# Antibody substitutions against a DUF4258 domain-containing protein

The binder covers a surface of beta strands, a short loop and part of a helix on its target, a DUF4258 domain-containing protein from the Patescibacteria group. This surface mixes positively charged side chains with aliphatic and aromatic ones.

Target sequence: MFYFTKYAENKFDILNKHKVFFRREQVEDAVACPDKQGRKAGLLTAEKDGVKVIYKKEEGVIKIITFYPVKNV

Starting antibody Fv: VH: QVQLVQSGAEVKKPGASVKVSCKAFGYSFTVYLMHWVRQAPGQGLEWVGWILSFDDETNYAQKFQGRVTMTRDTSISTAYMELSRLRSDDTAVYYCARDDLDNPENVIWGQGTMVTVSS VL: DIQMTQSPSSVSASVGDRVTIACRASESIGDNLNWYQQRPGKAPQLLIYAASNLASGVPSRFSGSGSGTDFTLTINSLQPEDFATYYCQQEDSYEYTFGGGTKLEIK

Predicted complex (target, then binder):
Amino acid sequence: MFYFTKYAENKFDILNKHKVFFRREQVEDAVACPDKQGRKAGLLTAEKDGVKVIYKKEEGVIKIITFYPVKNV
Amino acid sequence: QVQLVQSGAEVKKPGASVKVSCKAFGYSFTVYLMHWVRQAPGQGLEWVGWILSFDDETNYAQKFQGRVTMTRDTSISTAYMELSRLRSDDTAVYYCARDDLDNPENVIWGQGTMVTVSS
Amino acid sequence: DIQMTQSPSSVSASVGDRVTIACRASESIGDNLNWYQQRPGKAPQLLIYAASNLASGVPSRFSGSGSGTDFTLTINSLQPEDFATYYCQQEDSYEYTFGGGTKLEIK
Repeated sequence: MFYFTKYAENKFDILNKHKVFFRREQVEDAVACPDKQGRKAGLLTAEKDGVKVIYKKEEGVIKIITFYPVKNV
Repeated sequence: QVQLVQSGAEVKKPGASVKVSCKAFGYSFTVYLMHWVRQAPGQGLEWVGWILSFDDETNYAQKFQGRVTMTRDTSISTAYMELSRLRSDDTAVYYCARDDLDNPENVIWGQGTMVTVSS
Repeated sequence: DIQMTQSPSSVSASVGDRVTIACRASESIGDNLNWYQQRPGKAPQLLIYAASNLASGVPSRFSGSGSGTDFTLTINSLQPEDFATYYCQQEDSYEYTFGGGTKLEIK
């Protein structure tokens, strides 16, 4: 089960103002089926299809802290 | 643009505690980690821990577990690191560093606080 | 936990030179490696994040490469302001770990 923080929920509108359009489904898919995953000292990271997600796991819940676009090369 | 200004130098005796402050100037509504990193005279960098701006969750290096406490007072945009049961090898410059989780290309450091522990 | 080994510990070079600094992790850290520059008497500053990405405002003469356990920082055409100590730092494990540093000295 995914939970977006209020900050993460607002990221969709923030990014949209900069012509970056991610759907909730894309962010969830990047975490569920990542192309690349990692850690940031107790936090978790996942990347897929030009999005990087920072999240943590709390008792069966995946808490999306933030996400942002990353370069594709 | 955020600036970090730290409290002044401290001289302490072994067994005492020190509380270093790190005040942020400039508006930022991002989610960040506030790291604390120390550097003993003539030595390299050593990570002490971080506090997460969102919920004040903390993560401390094992070496400091039980001796360090990191807190924030959001009303004055200030982070704190308190280190207890000081000993002479805690003598170091202590830095705060703001790691913006939305903008990994930006890490902003305070100027450092010298803490000297001597008998 | 994860040890970071830097080499060399110091290097002497001239303005205009190309310098390469190595960093080795005791186990694979993917690309979870940052590079910091510290000028004498100053706080560290981020140069490179995620092994190869330039931090904000960092000149293009700096570059990073590597993944897994072996990483390099390269400085092309050294400038006077580049004489400093350089640290690698991993963020893959529970704790952040810094390398021992490489001091870059003029001549």

All structures and binding changes here come from computational prediction, with nothing measured in a laboratory. Antibody residues are marked heavy or light and numbered sequentially along each chain; all other residues belong to the target. Each mutant is built on and compared with the baseline, the best design so far.

## Heavy Phe54Met, Asp99Ser and Asp102Glu

Heavy Phe54Met, Asp99Ser and Asp102Glu would impair recognition of the target. True?

Result: Not true; predicted recognition stays steady, and the baseline stands. In CDR-H3, heavy Ser99 gives up the salt bridge to target Lys40. Heavy Glu102, still acidic, preserves the bridge to Lys11 and the hydrogen bonds to Tyr7 and Thr66. In CDR-H2, heavy Met54 reaches Ile65 as well as Thr5, which may help offset the loss.

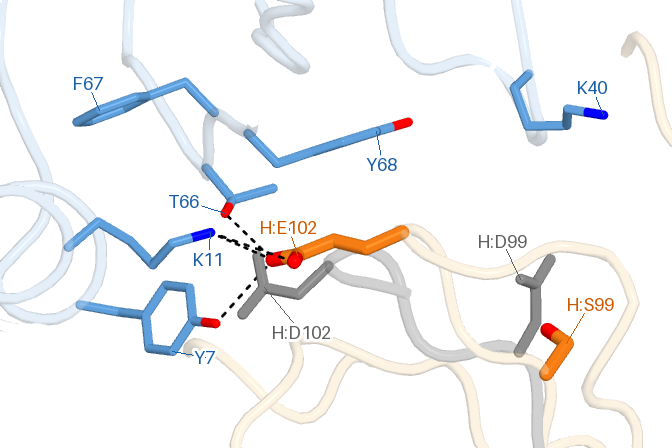
Heavy Asp102Glu and Asp99Ser, with old side chains gray, new ones orange, and target residues including Tyr7, Lys11, Lys40 and Thr66 blue. Each close-up shows one of several predicted models, with close polar atoms joined by dashes; the text follows the consensus of the predictions, so the two can differ.

## Heavy Leu101Phe and Asp102Ser

Is the heavy Leu101Phe and Asp102Ser mutant a stronger or weaker binder than the baseline?

Result: Weaker, by prediction. Heavy Phe101 still lies against target Lys40 and Ile54 and adds contacts with Leu43 and Tyr68. Heavy Ser102, however, loses the bonds to Tyr7, Thr66 and Lys11. A short, neutral serine probably cannot replace a carboxylate here.

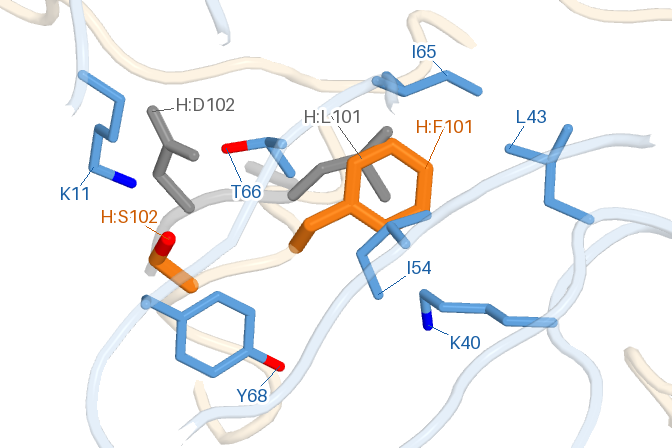
Heavy Leu101Phe and Asp102Ser with target Lys11, Lys40, Ile54, Thr66 and Tyr68.

## Heavy Leu101Asp and light Asp31Gly

Will heavy Leu101Asp and light Asp31Gly let the binder engage the target more strongly?

Result: No, less strongly in the prediction, and in a different pose. Heavy Asp101 pairs with target Lys11, abandoning the leucine's nonpolar contact with Lys40 and Ile54. In CDR-L1, light Gly31 loses the salt bridge to Lys36. Either loss could unsettle the original pose.

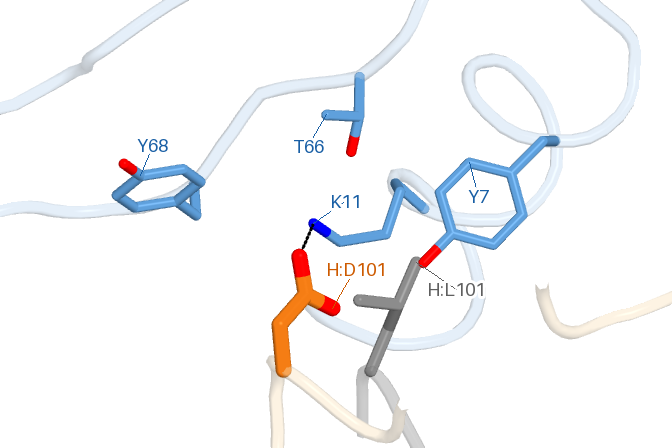
Heavy Leu101Asp with target Tyr7, Lys11, Thr66 and Tyr68, the old binder overlaid on the new pose.

## Heavy Phe29Ser and Glu57Asp

If heavy Phe29Ser and Glu57Asp were adopted, would they be worth keeping for binding?

Result: Yes, predicted binding improves, and this mutant becomes the baseline. Heavy position 29, in CDR-H1, only grazes target Tyr7 before and after. Heavy Asp57, in CDR-H2, bridges to Lys56 near the like-charged Glu58, just as the glutamate does. Elsewhere, heavy Leu101 gains packing with Leu43 and light Tyr96 loses it with Lys40. These contacts leave the improvement unexplained.

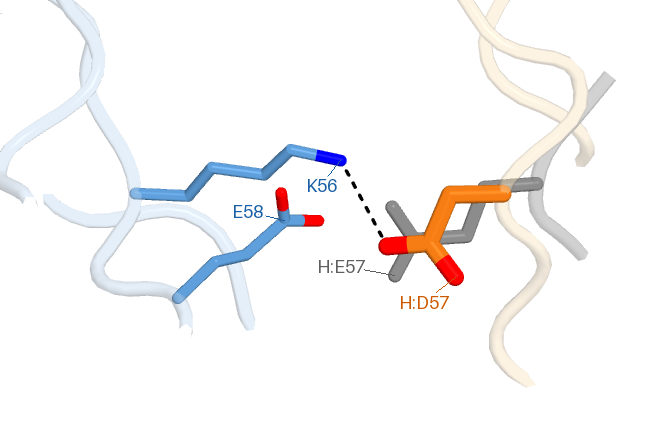
Heavy Glu57Asp with target Lys56 and Glu58.

## Heavy Leu52Pro, Asp57Tyr and Leu101Phe

Would heavy Leu52Pro, Asp57Tyr and Leu101Phe make a stronger or a weaker candidate for binding?

Result: Weaker, the prediction suggests, and the pose shifts. Heavy Tyr57 loses the salt bridge to target Lys56, and heavy Pro52 loses faint contact with Lys56 and Ile65. Heavy Phe101 stays on Lys40 but trades Leu43 for Thr45 and Ile54. The missing charge or a proline-distorted CDR-H2 may be responsible.

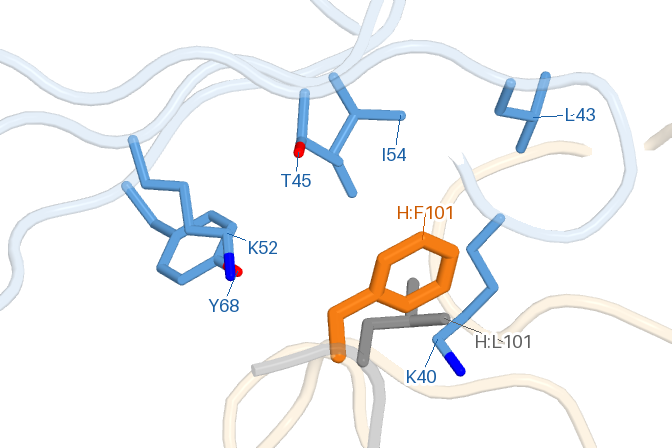
Heavy Leu101Phe with target Lys40, Leu43, Thr45 and Ile54, the old binder overlaid on the new pose.

## Light Ser93Lys and Tyr94Trp

Light Ser93Lys and Tyr94Trp would impair recognition of the target. True?

Result: True, recognition is predicted to suffer. In CDR-L3, light Lys93 puts a positive charge near target Arg39, where repulsion is plausible. Light Trp94 only skims Gly42, on which the tyrosine rests. A new salt bridge from light Asp92 to Arg39 apparently does not compensate.

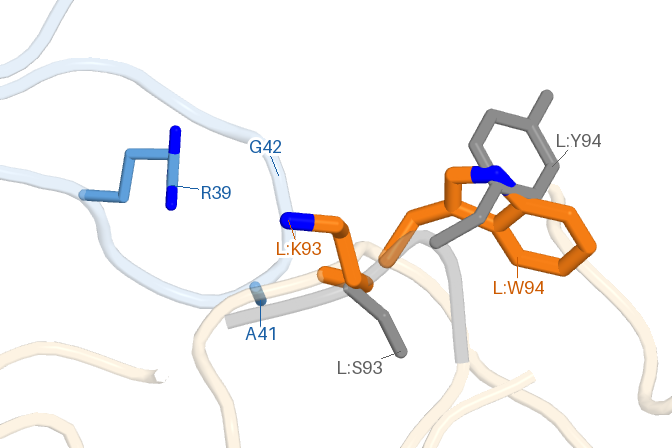
Light Ser93Lys and Tyr94Trp with target Arg39, Ala41 and Gly42, the old binder overlaid on the new pose.

## Heavy Pro104Leu, light Tyr94His and light Tyr96Phe

Is the mutant with heavy Pro104Leu and light Tyr94His and Tyr96Phe a stronger or weaker binder than the baseline?

Result: Weaker, as computed. Heavy Leu104 loosens the contact with target Tyr68, and light His94 loosens that with Gly42. Light Phe96 still meets Ala41 but lacks the hydroxyl for the hydrogen bond to Lys40. Any of these losses may contribute.

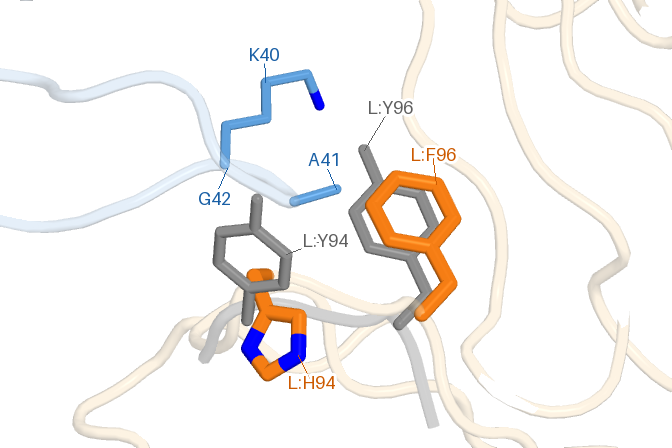
Light Tyr96Phe and Tyr94His with target Lys40, Ala41 and Gly42.

## Heavy Leu101Phe, light Asp92Gly and light Ser93Tyr

Will heavy Leu101Phe with light Asp92Gly and Ser93Tyr let the binder engage more strongly?

Result: No, predicted engagement is far weaker. Heavy Phe101 adds packing against target Thr66 while heavy Asp102 loses it, and heavy Val31 leaves Ile65. Light Gly92 remains marginal, and light Tyr93 gains backbone hydrogen bonds with Ala41 and Gly42. The contacts do not account for so large a decline.

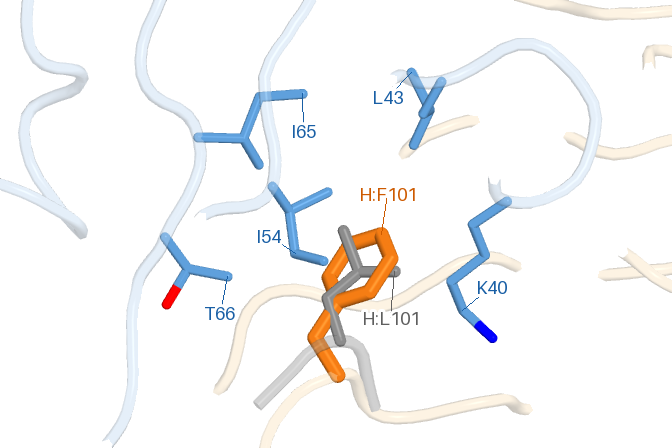
Heavy Leu101Phe with target Lys40, Leu43, Ile54 and Thr66.

## Heavy Phe54Trp, light Ser93Ala and light Glu95Pro

If heavy Phe54Trp and light Ser93Ala and Glu95Pro were adopted, would they be worth keeping?

Result: No, predicted binding declines sharply. In the baseline, heavy Phe54 lies against target Thr5 and Lys63, light Ser93 brushes the loop around Ala41, and light Glu95 makes no consistent contact. The mutant cannot be placed reliably, so its contacts are unknown. Crowding by tryptophan or distortion of CDR-L3 by proline is only conjecture.

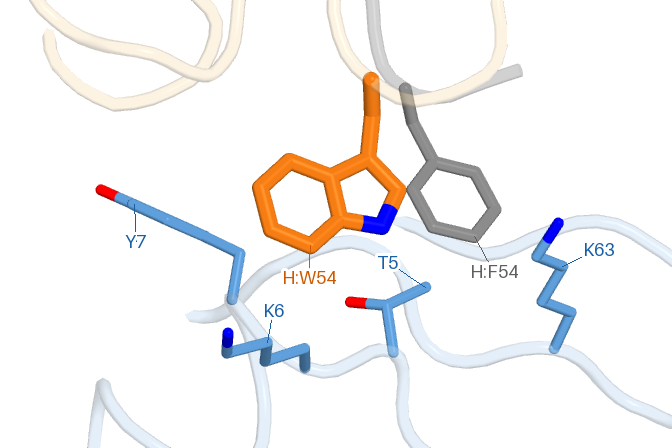
Heavy Phe54Trp with target Thr5, Lys6, Tyr7 and Lys63.

## Heavy Thr30Glu and light Glu91Asp

Would heavy Thr30Glu and light Glu91Asp make a stronger or a weaker candidate?

Result: Much weaker, according to the prediction. Heavy position 30 still only brushes target Tyr7, and light Asp91 keeps the Lys40 salt bridge and Ala41 backbone bond. Elsewhere, heavy Leu33 and heavy Trp50 leave Leu43, and heavy Asn59 loses its bond to Ala41. These shifts do not clearly explain the size of the drop.

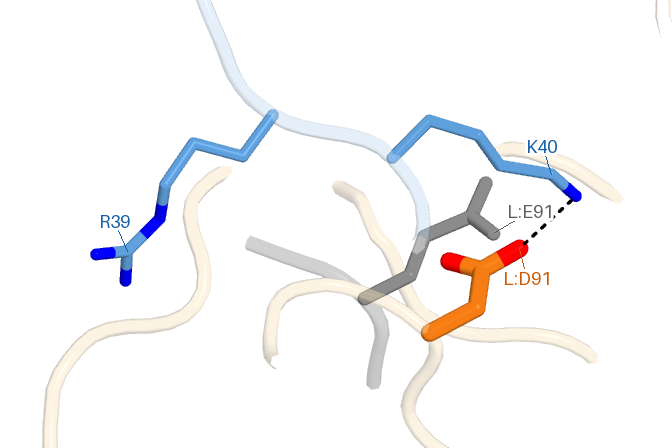
Light Glu91Asp with target Arg39 and Lys40.

## Heavy Ser29Ile, heavy Val31Met and light Ser93Met

Heavy Ser29Ile and Val31Met with light Ser93Met would impair recognition. True?

Result: True, modelled recognition is impaired. Heavy Met31 adds a hydrogen bond from its backbone to target Tyr7 and reaches Thr66, while heavy Ile29 and light Met93 stay peripheral. Heavy Asp55 switches its salt bridge from Lys56 to Lys63. No clear cause emerges from these contacts.

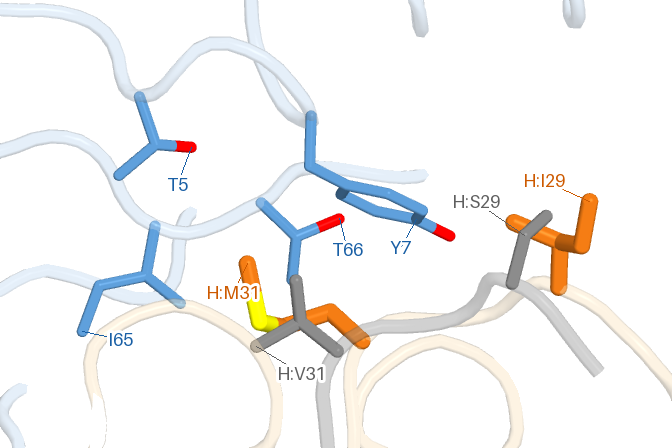
Heavy Val31Met and Ser29Ile with target Thr5, Tyr7, Ile65 and Thr66.

## Heavy Asp55Tyr, heavy Asn59Tyr and light Glu91Phe

Is the mutant with heavy Asp55Tyr and Asn59Tyr and light Glu91Phe a stronger or weaker binder than the baseline?

Result: It is expected to be weaker. Heavy Tyr55 exchanges the salt bridge to target Lys56 for packing against Lys63, and heavy Tyr59 loses the hydrogen bond to Ala41. Light Phe91 lies along Lys40 without pairing with its charge. Heavy-chain packing around Leu43 also falls away, so both polar and nonpolar losses may matter.

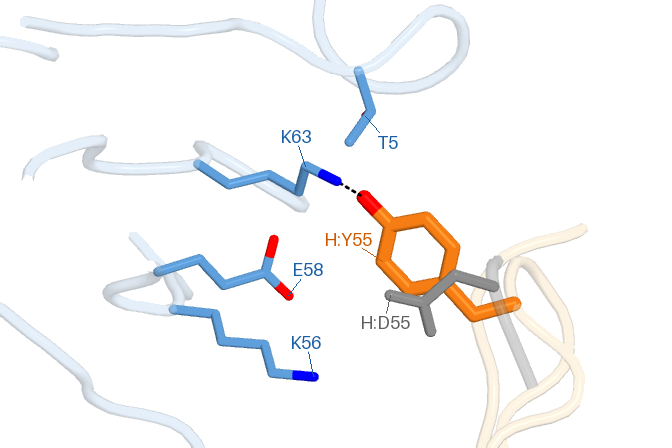
Heavy Asp55Tyr with target Lys56, Glu58 and Lys63.

## Heavy Val31Pro and light Asp92Trp

Will heavy Val31Pro and light Asp92Trp let the binder engage more strongly?

Result: Yes, far more strongly by prediction, and both enter the baseline. Heavy Pro31 keeps target Tyr7 and Ile65 and adds Thr66. Light Trp92 settles against Gly38 and Arg39, which the aspartate hardly reaches. Glycine leaves a strand exposed for a broad ring to cover, and proline may steady CDR-H1, but their separate contributions are unknown.

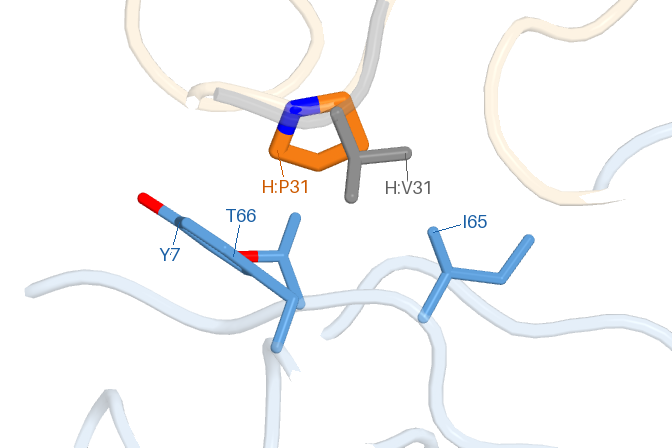
Heavy Val31Pro with target Tyr7, Ile65 and Thr66.

## Heavy Asp57Glu and light Glu91Tyr

If heavy Asp57Glu and light Glu91Tyr were adopted, would they be worth keeping?

Result: Not especially; predicted binding barely changes, and the baseline stands. Heavy Glu57 keeps the bridge to target Lys56, though it approaches the like-charged Glu58. Light Tyr91 loses the salt bridge to Lys40 but retains the packing there and the backbone bond to Ala41. That charge pair seems dispensable in this setting.

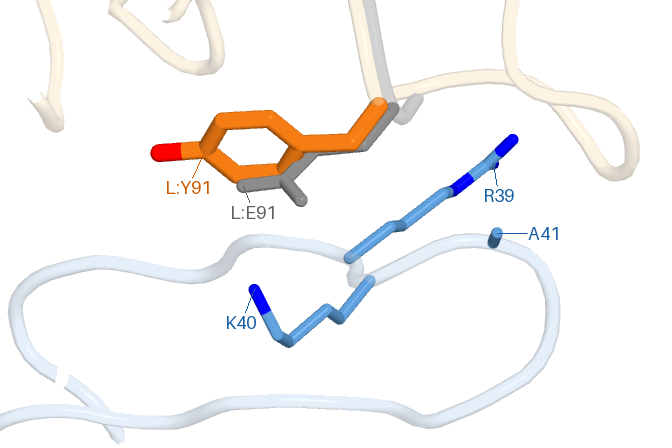
Light Glu91Tyr with target Arg39, Lys40 and Ala41.

## Light Glu91Tyr and Tyr94Lys

Would light Glu91Tyr and Tyr94Lys make a stronger or a weaker candidate?

Result: Neither; the prediction is about equivalent, so the baseline is unchanged. Light Tyr91 again rests on target Lys40 without a salt bridge, and light Lys94 sits more loosely against Gly42 than tyrosine does. Heavy Asp55 gains a bridge to Lys63, perhaps balancing these losses.

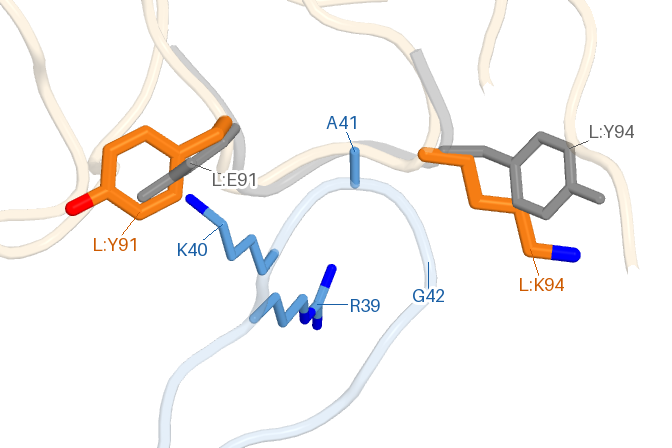
Light Glu91Tyr and Tyr94Lys with target Arg39, Lys40, Ala41 and Gly42.

## Heavy Leu33Val, light Glu91Tyr and light Tyr94Lys

Heavy Leu33Val with light Glu91Tyr and Tyr94Lys would impair recognition. True?

Result: Not true; predicted recognition improves, and all three join the baseline. In CDR-H1, heavy Val33 contacts target Ala41 instead of Lys40 and Leu43. Light Tyr91 gives up the glutamate's polar bonds and covers Arg39 and Lys40, while light Lys94 rests on Gly42. Light Tyr96 bonds to the Ala41 backbone as heavy Trp50 loses its own bond there.

The light-chain pair alone is neutral, so heavy Leu33Val makes the difference in this combination. Its shorter side chain may let the target loop sit better between the chains.

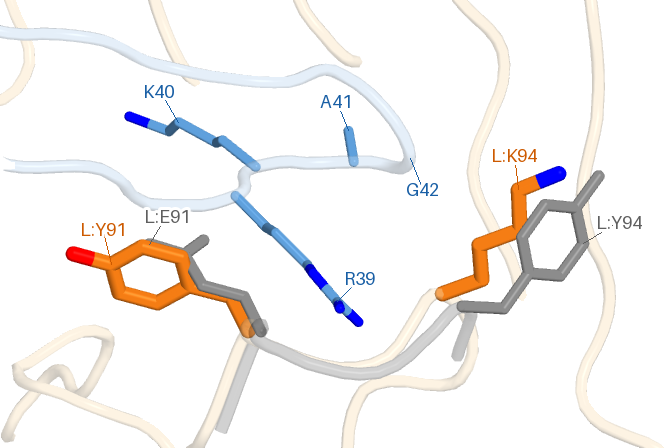
Light Glu91Tyr and Tyr94Lys beside target Arg39, Lys40, Ala41 and Gly42.

## Heavy Pro31His and light Tyr96Leu

Is the heavy Pro31His and light Tyr96Leu mutant a stronger or weaker binder than the baseline?

Result: Weaker, as modelled. Heavy His31 retains target Tyr7 but loses Ile65 and Thr66. Light Leu96, with neither ring nor hydroxyl, loses both the packing and the hydrogen bond at Ala41. A poorer fit at either site could explain the decline.

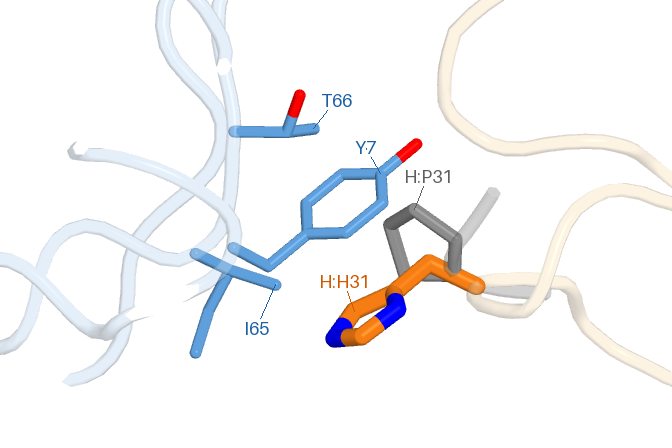
Heavy Pro31His with target Tyr7, Ile65 and Thr66.

## The design and its interface

The best design carries heavy Phe29Ser, Val31Pro, Leu33Val and Glu57Asp, with light Glu91Tyr, Asp92Trp and Tyr94Lys. Its predicted binding is far better than that of the starting antibody, and its interface is modelled with confidence.

Final sequence: VH: QVQLVQSGAEVKKPGASVKVSCKAFGYSSTPYVMHWVRQAPGQGLEWVGWILSFDDDTNYAQKFQGRVTMTRDTSISTAYMELSRLRSDDTAVYYCARDDLDNPENVIWGQGTMVTVSS VL: DIQMTQSPSSVSASVGDRVTIACRASESIGDNLNWYQQRPGKAPQLLIYAASNLASGVPSRFSGSGSGTDFTLTINSLQPEDFATYYCQQYWSKEYTFGGGTKLEIK

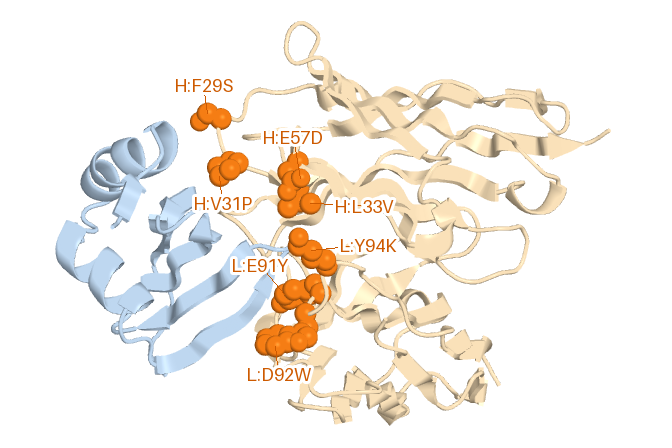
The final complex, with the target pale blue, the binder pale orange and side chains that differ from the start as orange spheres.

What does this target want from a binder? The predictions favor acidic side chains facing its lysines: heavy Asp102 at Lys11, heavy Asp55 at Lys56 and light Asp31 at Lys36. Heavy position 102 also bonds to Tyr7 and Thr66, and glutamate appears acceptable there. Heavy Asp99 pairs with Lys40, although mutants lacking either this acid or light Glu91 can hold steady.

They also favor close nonpolar fit. On the heavy chain, that means compact residues at positions 31 and 33, leucine at 101 against target Lys40 and Ile54, phenylalanine at 54 against Leu43 and Ile65, and proline at 104 against Tyr68. Aromatic rings suit the target stretch from Gly38 to Ala41, covered by light Trp92, light Tyr91, heavy Trp50 and light Tyr96, whose hydroxyl also bonds to the backbone.

What to avoid is less certain, because the evidence comes from combined substitutions. The predictions disfavor mutants that remove the acid at heavy 102, put phenylalanine or aspartate at heavy 101, swap the polar contacts of CDR-H2 for tyrosines, or replace light Tyr96 or light Ser93.